# A nanobody against an Anaerobacillus amino acid decarboxylase

The target is an amino acid decarboxylase from Anaerobacillus, possibly a single domain of it. The site mixes leucine, valine and proline with glutamate, arginine and lysine. The chemical problem is to cover the nonpolar groups without stripping water from their polar neighbours and offering nothing in return. All structures and binding effects here are computed, and none has been measured.

Target sequence: MLDVKVQGTTAIIDVRENVLRGEHPKNEVLEYVKNAKEVTRFEIHLPLKGEPMVALLQSIGLDAYIEELGAEHFRIIAKK

Starting nanobody: QVQLVESGGGLVQAGGSLRLSCAASGSDIKDSVAGWYRQAPGKQRELVAAISSTGKTIYADSVKGRFTISRDNAKNTVYLQMNSLKPGDTAVYYCNLMDFGRSDIENYWGQGTQVTVSS

Backbone model:
């Protein structure tokens, strides 16, 4: 289950523990993003460089890029 | 080619200890997340413990305080110290590596080692 926090029109999705537990949350994240009508900006926190997730978000029309924030901590910013 | 070989399983009395080892070859584990999973007959495979490349650990609630995952990057080996074993810990234990060095996550699994805890 995704850990999502919504602050205004920004959703913060942290899947670092999900991935470390061996979960594959790619489809759940994509489904949330497609269905979150009140959200204009997504922050997705990952333990790895998530270029495939960035590409998926771009393919559905979002302006997406990834930043390294630290050891095993990356953040994708995706804007509608 | 990545290969994982588990060892250290066996039969042990309740309250006893075992140490599982997972020797990796074909990939350097220093940049990988390593984990131990277990599967009892008729049940789904479940996470027991995971350790990140930076040493962050996660444990299933059922093993917290009893099991310790560790890694030795120089030996390319992952360990699971299992203390205060209970009959409910009986399962096949599998080593897992998640390789983050590619554009996608690659998962590698060992063949498993049997742990049987008698009362």
């Amino acid at each position: 289950m995704l850990d999502v926090k919504v602050q205004g029109t920004t959703a913060i999705i942290d899947v670092r523990e999900n991935v470390l537990r061996g979960e594959h949350p790619k489809n759940e994240v994509l489904e949330y993003v497609k269905n979150a009508k009140e959200v204009t900006r997504f922050e997705i926190h990952l333990p790895l460089k998530g270029e495939p997730m960035v590409a998926l978000l771009q393919s559905i029309g979002l302006d997406a890029y990834i930043e390294e924030l630290g050891a095993e901590h990356f953040r994708i910013i995706a804007k509608k | 080619q990545v290969q994982l070989v588990e060892s250290g399983g066996g039969l042990v009395q309740a309250g006893g200890s075992l140490r599982l080892s997972c020797a990796a070859s074909g990939s350097d584990i220093k940049d990988s997340v390593a984990g131990w999973y277990r599967q009892a007959p008729g049940k789904q495979r479940e996470l027991v413990a995971a350790i990140s490349s930076t040493g962050k650990t996660i444990y299933a609630d059922s093993v917290k305080g009893r099991f310790t995952i560790s890694r030795d990057n120089a030996k390319n080996t992952v360990y699971l110290q299992m203390n205060s074993l209970k009959p409910g810990d009986t399962a096949v234990y599998y080593c897992n590596l998640m390789d983050f060095g590619r554009s996608d996550i690659e998962n590698y699994w060992g063949q498993g080692t049997q742990v049987t805890v008698s009362s």

Residues are numbered sequentially along each chain, without an antibody numbering scheme. Every mutation is in the binder and is made on the running best, initially the starting design, which has no well-defined position on the target.

## Round 1: T54V

The T54V variant shows improved predicted binding. Replacing a hydroxyl with a methyl group in CDR2 gives a defined complex in which Val54 rests against the target's Ala71. A small nonpolar partner plausibly suits alanine, and the variant becomes the running best.

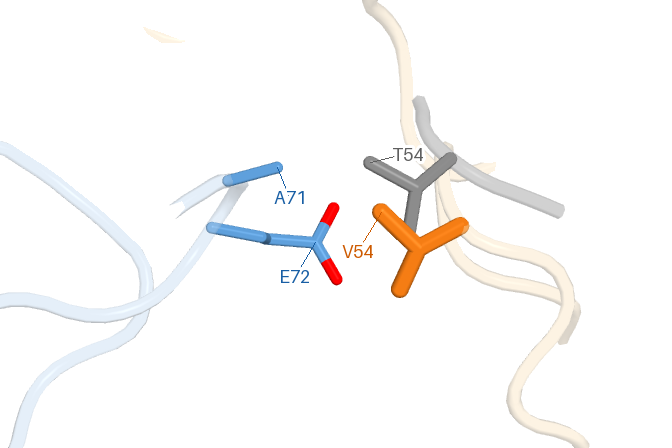
T54V near target Ala71 and Glu72, with the old side chain gray, the new one orange and target residues blue. The close-ups each come from a single predicted structure, whose polar contacts are dashed; the discussion ignores those that don't recur across predictions.

## Round 2: V54T+I58V+M98Q+R102G

Once V54T+I58V+M98Q+R102G is introduced, the nanobody becomes a weaker binder in the prediction. Beforehand, Val54 meets target Ala71, Ile58 lies against Leu20 and Arg21, and Met98 in CDR3 grazes Val19, Leu20 and Gly22; binder Arg102 has no lasting partner. The variant cannot be placed reliably, and no single mutation can be blamed.

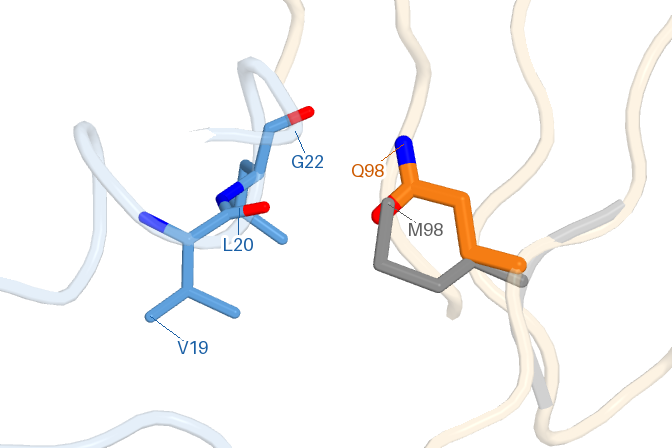
M98Q overlaid on the earlier pose, with target Val19, Leu20 and Gly22.

## Round 3: S52H

S52H on the target: probable severe impairment of predicted binding. Ser52 in CDR2 touches the target's Leu20 and hydrogen-bonds to its Glu72. With histidine, the defined complex is lost, perhaps because the ring is too bulky for the space serine occupies.

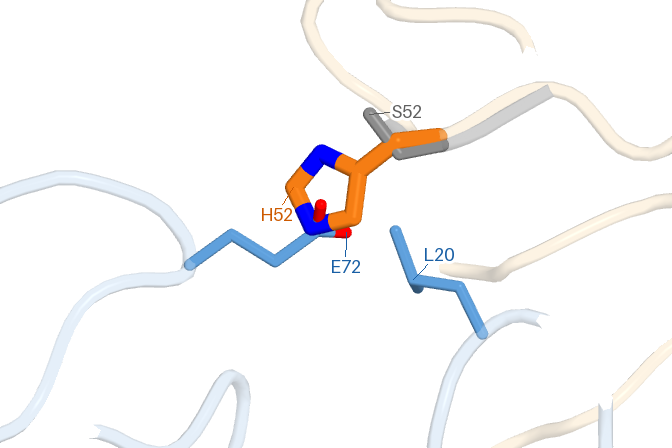
S52H overlaid on the earlier pose, with target Leu20 and Glu72.

## Round 4: S52A+K56L+I58L+S103T

With S52A+K56L+I58L+S103T, the modelled association seems to deteriorate sharply. Alanine cannot make Ser52's hydrogen bond to target Glu72, nor leucine Lys56's salt bridge to Glu17. The other mutations reshape Ile58, which covers target Leu20 and Arg21, and Ser103, which brushes Pro52. No dependable pose remains; the lost polar pairings are a possible cause.

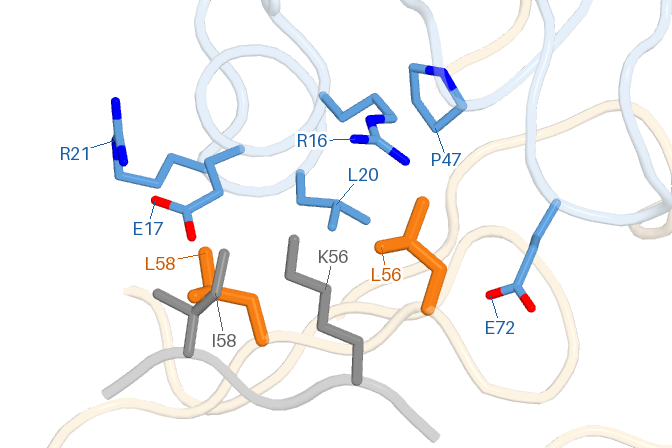
I58L and K56L with target Arg16, Glu17, Leu20, Arg21, Pro47 and Glu72.

## Round 5: I58V+F100L

Judged against the running best, the I58V+F100L variant's predicted hold on the target is firmer. Val58 keeps isoleucine's contacts with target Leu20 and Arg21 and adds Glu17. In CDR3, Phe100 lies against target Val19, Pro47 and Leu48, whereas Leu100 meets Pro47, Leu48 and Glu72. Smaller hydrophobic side chains may let the loops seat better, although their contributions cannot be separated. Both are carried forward.

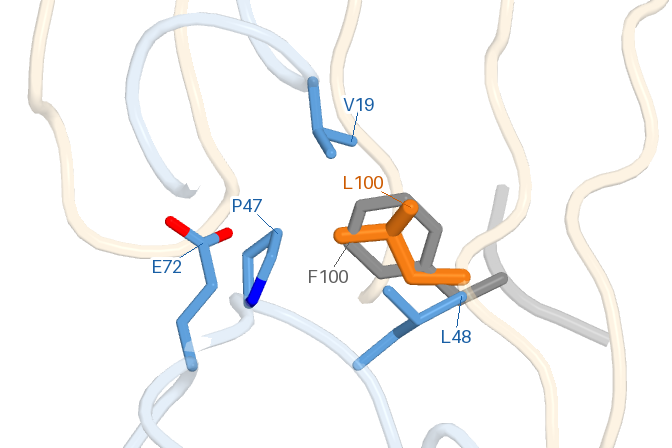
F100L with target Val19, Pro47, Leu48 and Glu72.

## Round 6: L100G+I105V

What L100G+I105V does is greatly reduce predicted binding. Glycine removes the side chain that covers target Pro47, Leu48 and Glu72, and valine shortens Ile105, another partner of Leu48. The binder's position becomes uncertain, suggesting that this patch needs some hydrophobic bulk, or that glycine loosens CDR3.

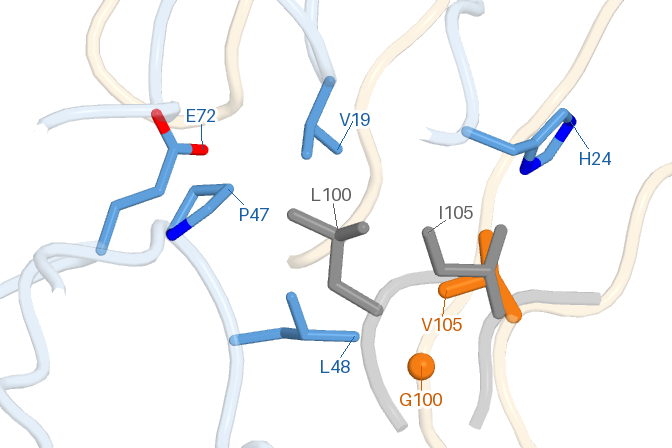
L100G and I105V overlaid on the earlier pose, with target Val19, His24, Pro47, Leu48 and Glu72.

## Round 7: S52A+Y59T

The S52A+Y59T variant shows much reduced predicted binding and no settled pose. Ser52 again gives up the hydroxyl that bonds to target Glu72, while Tyr59 only skims target Arg21. The serine is the more obvious suspect, but the tyrosine could be supporting the binder's own structure.

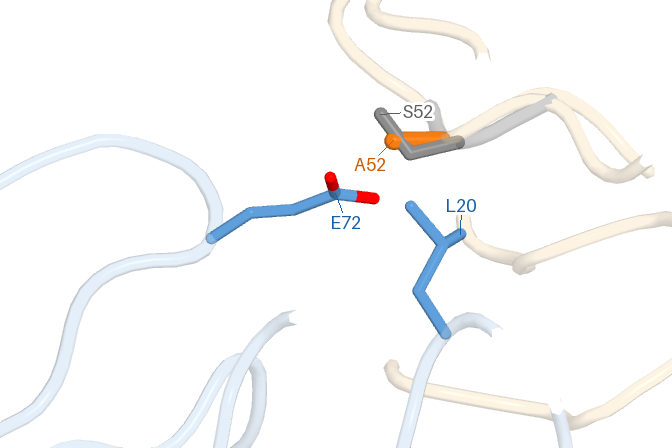
S52A with target Leu20 and Glu72.

## Round 8: S52N+K56I+L100W+I105E

Once S52N+K56I+L100W+I105E is introduced, the nanobody is predicted to become a far weaker binder. Lys56 now lies on target Leu20 near the like-charged Arg16, and any relief from removing its charge fails to save the complex. Asparagine enlarges Ser52 beside target Glu72, tryptophan may crowd Pro47 and Leu48, and glutamate puts a charge where Ile105 meets Leu48. Any of these could explain why the pose is lost.

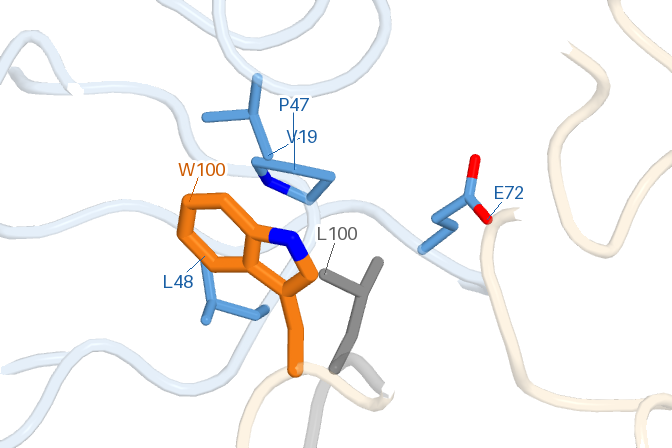
L100W overlaid on the earlier pose, with target Val19, Pro47, Leu48 and Glu72.

## Round 9: V54T

V54T on the target: probably a wash for predicted binding. Val54 contacts target Ala71 and Glu72, and the similarly shaped threonine retains Ala71. The advantage valine has in round 1 thus seems to depend on context, perhaps fading once other residues steady the complex. The running best keeps valine.

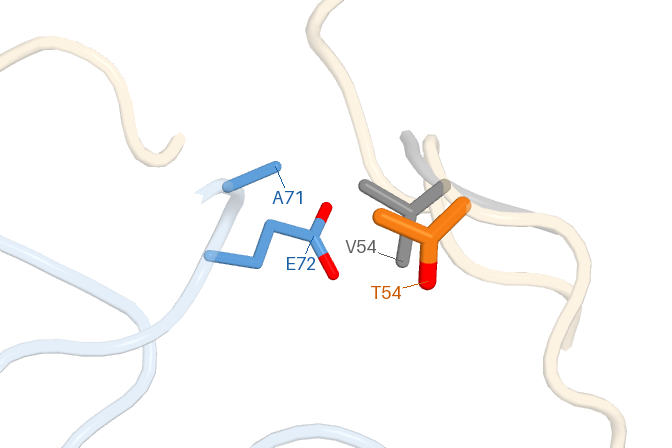
V54T with target Ala71 and Glu72.

## Round 10: V54T+V58I+M98R+R102S

With V54T+V58I+M98R+R102S, the computed association seems to deteriorate. Thr54 loses target Glu72, Ile58 loses Glu17, and Arg98 lies against Gly22 instead of methionine's partner, Val19. Position 102 stays peripheral, its faint contacts shifting from target Lys49 and Glu51 to Leu48 and Lys49.

Elsewhere, Lys56 regains its salt bridge to target Glu17 and Ile105 reaches Val19, but Ser52 leaves Leu20 and Glu72. Since V54T alone is neutral, the other mutations are the likelier cause, possibly through the charge placed at 98.

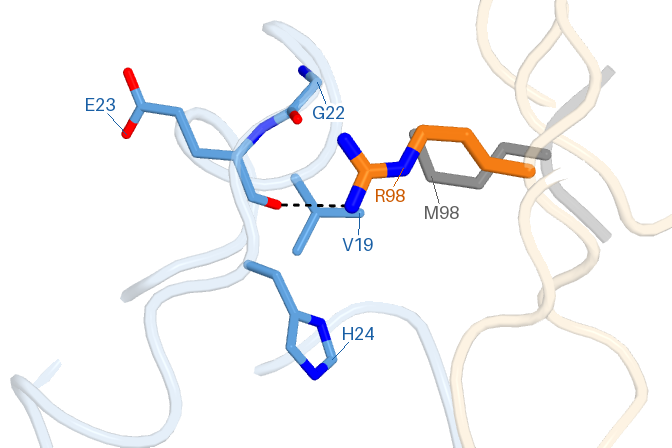
M98R with target Val19, Gly22, Glu23 and His24.

## Round 11: M98Q

Judged against the running best, the M98Q variant's hold is predicted to be firmer. Methionine simply leans on target Val19, whereas glutamine, of similar reach, hydrogen-bonds to the Val19 backbone and to His24. Satisfying those polar groups probably accounts for the gain. Binder Ile105 also gains contact with Val19 and His24.

Meanwhile, Val58 leaves target Glu17 and Ser52 loses both Leu20 and Glu72, so the serine's hydrogen bond appears dispensable in this arrangement. M98Q is carried forward, despite belonging to the unsuccessful combination of round 2.

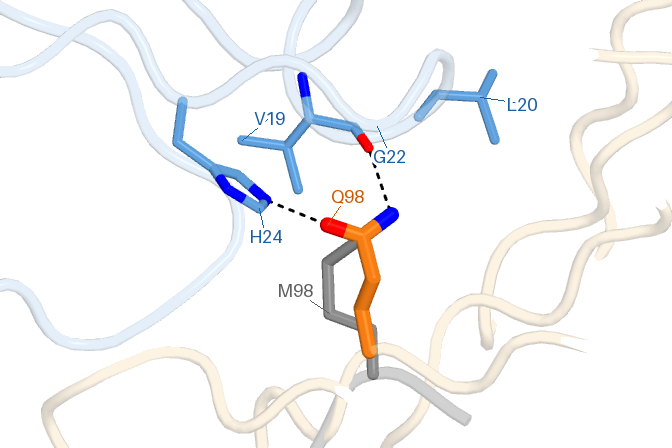
M98Q with target Val19, Leu20, Gly22 and His24.

## Round 12: R102Y+I105L

What R102Y+I105L does is cut predicted binding drastically, leaving no reliable pose. Arg102 only brushes target Leu48 and Lys49, but Ile105 fits against Val19, His24 and Leu48. Leucine's different branching may spoil that fit, though the tyrosine could equally disturb the loop.

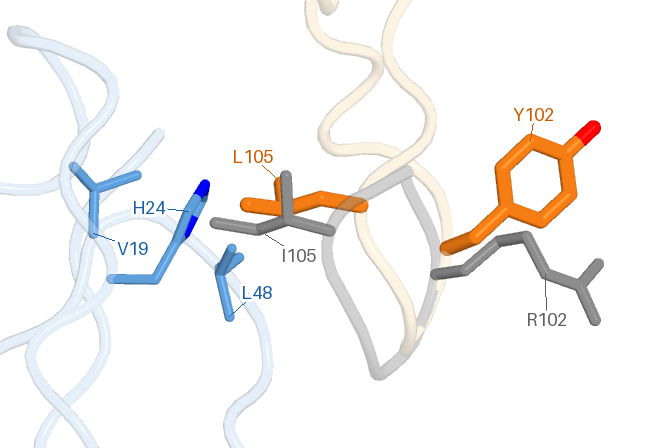
I105L and R102Y with target Val19, His24 and Leu48.

## Round 13: Q98N

The Q98N variant shows greatly reduced predicted binding, and its placement is unresolved. Asparagine keeps the amide but is one methylene shorter, so it probably cannot reach the target's Val19 backbone and His24 as glutamine does. Hydrogen bonds demand geometry as well as matching chemistry.

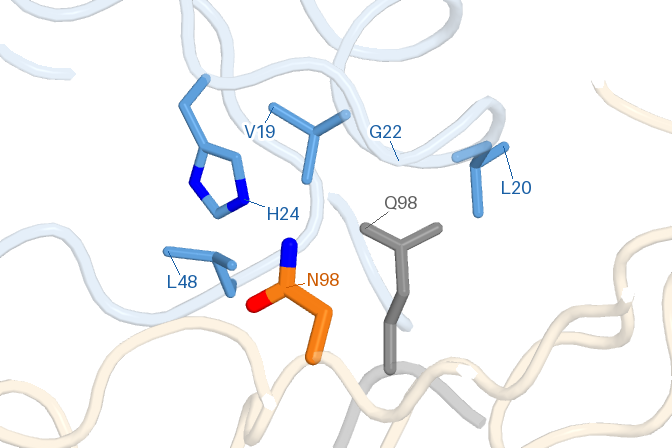
Q98N with target Val19, Leu20, Gly22, His24 and Leu48.

## Round 14: A50E

Once A50E is introduced, the nanobody becomes a much weaker binder in the model. Ala50 in CDR2 sits against target Leu20, and with glutamate the complex is no longer defined. A larger, charged group presumably crowds the leucine and is costly to remove from water.

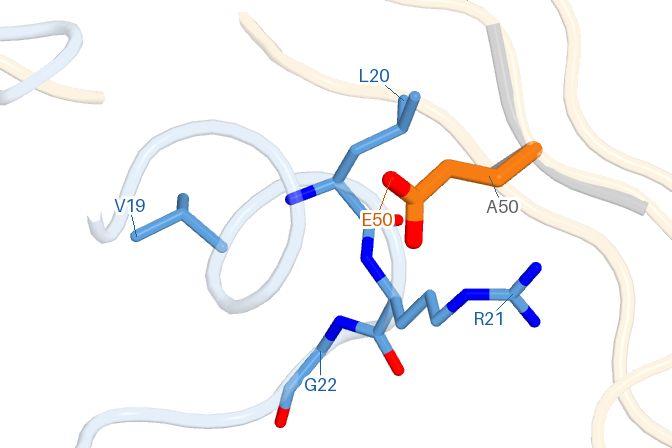
A50E overlaid on the earlier pose, with target Val19, Leu20, Arg21 and Gly22.

## Round 15: S103G+N107Q

S103G+N107Q on the target: probable improvement in predicted binding. Ser103 hydrogen-bonds to target Glu51 and rests on Pro52, whereas glycine only skims the stretch from Leu48 to Pro52. At CDR3 position 107, the longer glutamine turns a glancing contact with target His24 into a fuller one. That contact, or added freedom in the loop, may outweigh the lost bond. The pair enters the running best.

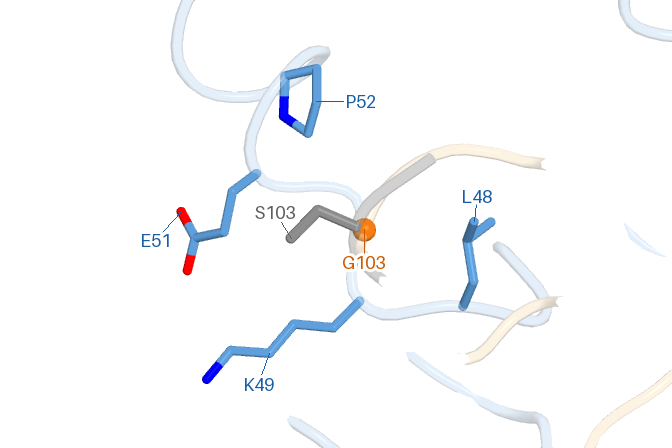
S103G with target Leu48, Lys49, Glu51 and Pro52.

## Round 16: D28T+V33I+R102G+G103S

With D28T+V33I+R102G+G103S, the predicted association seems to improve. In CDR1, position 28 has no consistent partner before or after, while Ile33 extends valine's contact with target Leu20 to include Val19. Gly102 lightly meets target Leu48 and Lys49, where arginine had no stable contact, and the restored Ser103 rests on Pro52. Binder Ile105 and Gln107 both lose target His24. Fuller hydrophobic cover and removal of a positive charge near Lys49 are plausible benefits, but neither is isolated. All these mutations are kept.

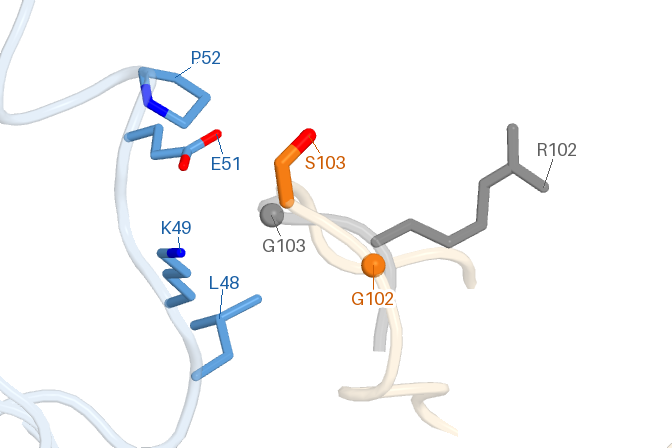
G103S and R102G with target Leu48, Lys49, Glu51 and Pro52.

## The overall best design

The round 16 variant is the overall best, with a confidently modelled interface and far better predicted binding than the start. Its net mutations are D28T+V33I+T54V+I58V+M98Q+F100L+R102G+N107Q.

Final nanobody: QVQLVESGGGLVQAGGSLRLSCAASGSTIKDSIAGWYRQAPGKQRELVAAISSVGKTVYADSVKGRFTISRDNAKNTVYLQMNSLKPGDTAVYYCNLQDLGGSDIEQYWGQGTQVTVSS

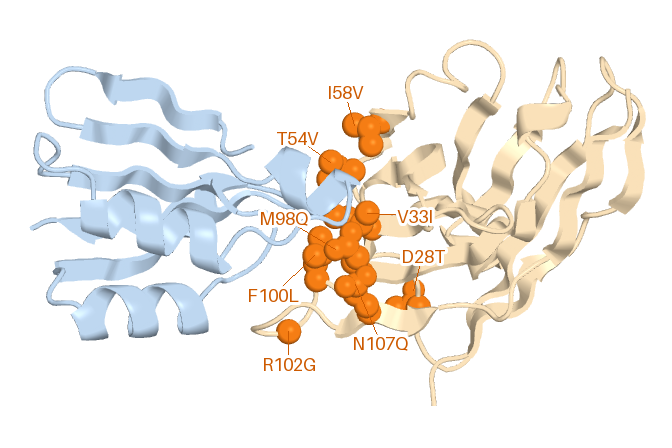
The whole final complex, with the target pale blue, the binder pale orange and side chains that differ from the start as orange spheres.

## What the target wants

The predictions favor compact nonpolar cover for the target's Val19, Leu20 and Arg21. Binder Ile33, Ala50, Val58 and framework Leu47 provide it, joined by Lys56 against Leu20. Around target Pro47 and Leu48, they favor medium aliphatic side chains, Leu100 and Ile105, with Ser103 resting on Pro52 nearby.

The favored polar anchor is binder Gln98, a neutral amide long enough to reach the target's Val19 backbone and His24. Binder Ser53 hydrogen-bonds to target Glu72 through both backbone and side chain, although no round tests it. Beside it, position 54 accepts valine or, in a settled interface, threonine against target Ala71.

The clearest things to avoid, on these predictions, are glutamate at binder position 50, histidine at 52 and a shortened amide at 98. Every variant replacing Ser52 or Ile105 fares much worse, as do those with glycine or tryptophan at 100. Most of that evidence comes from combined mutations, so it argues for caution at these positions without establishing what each contributes.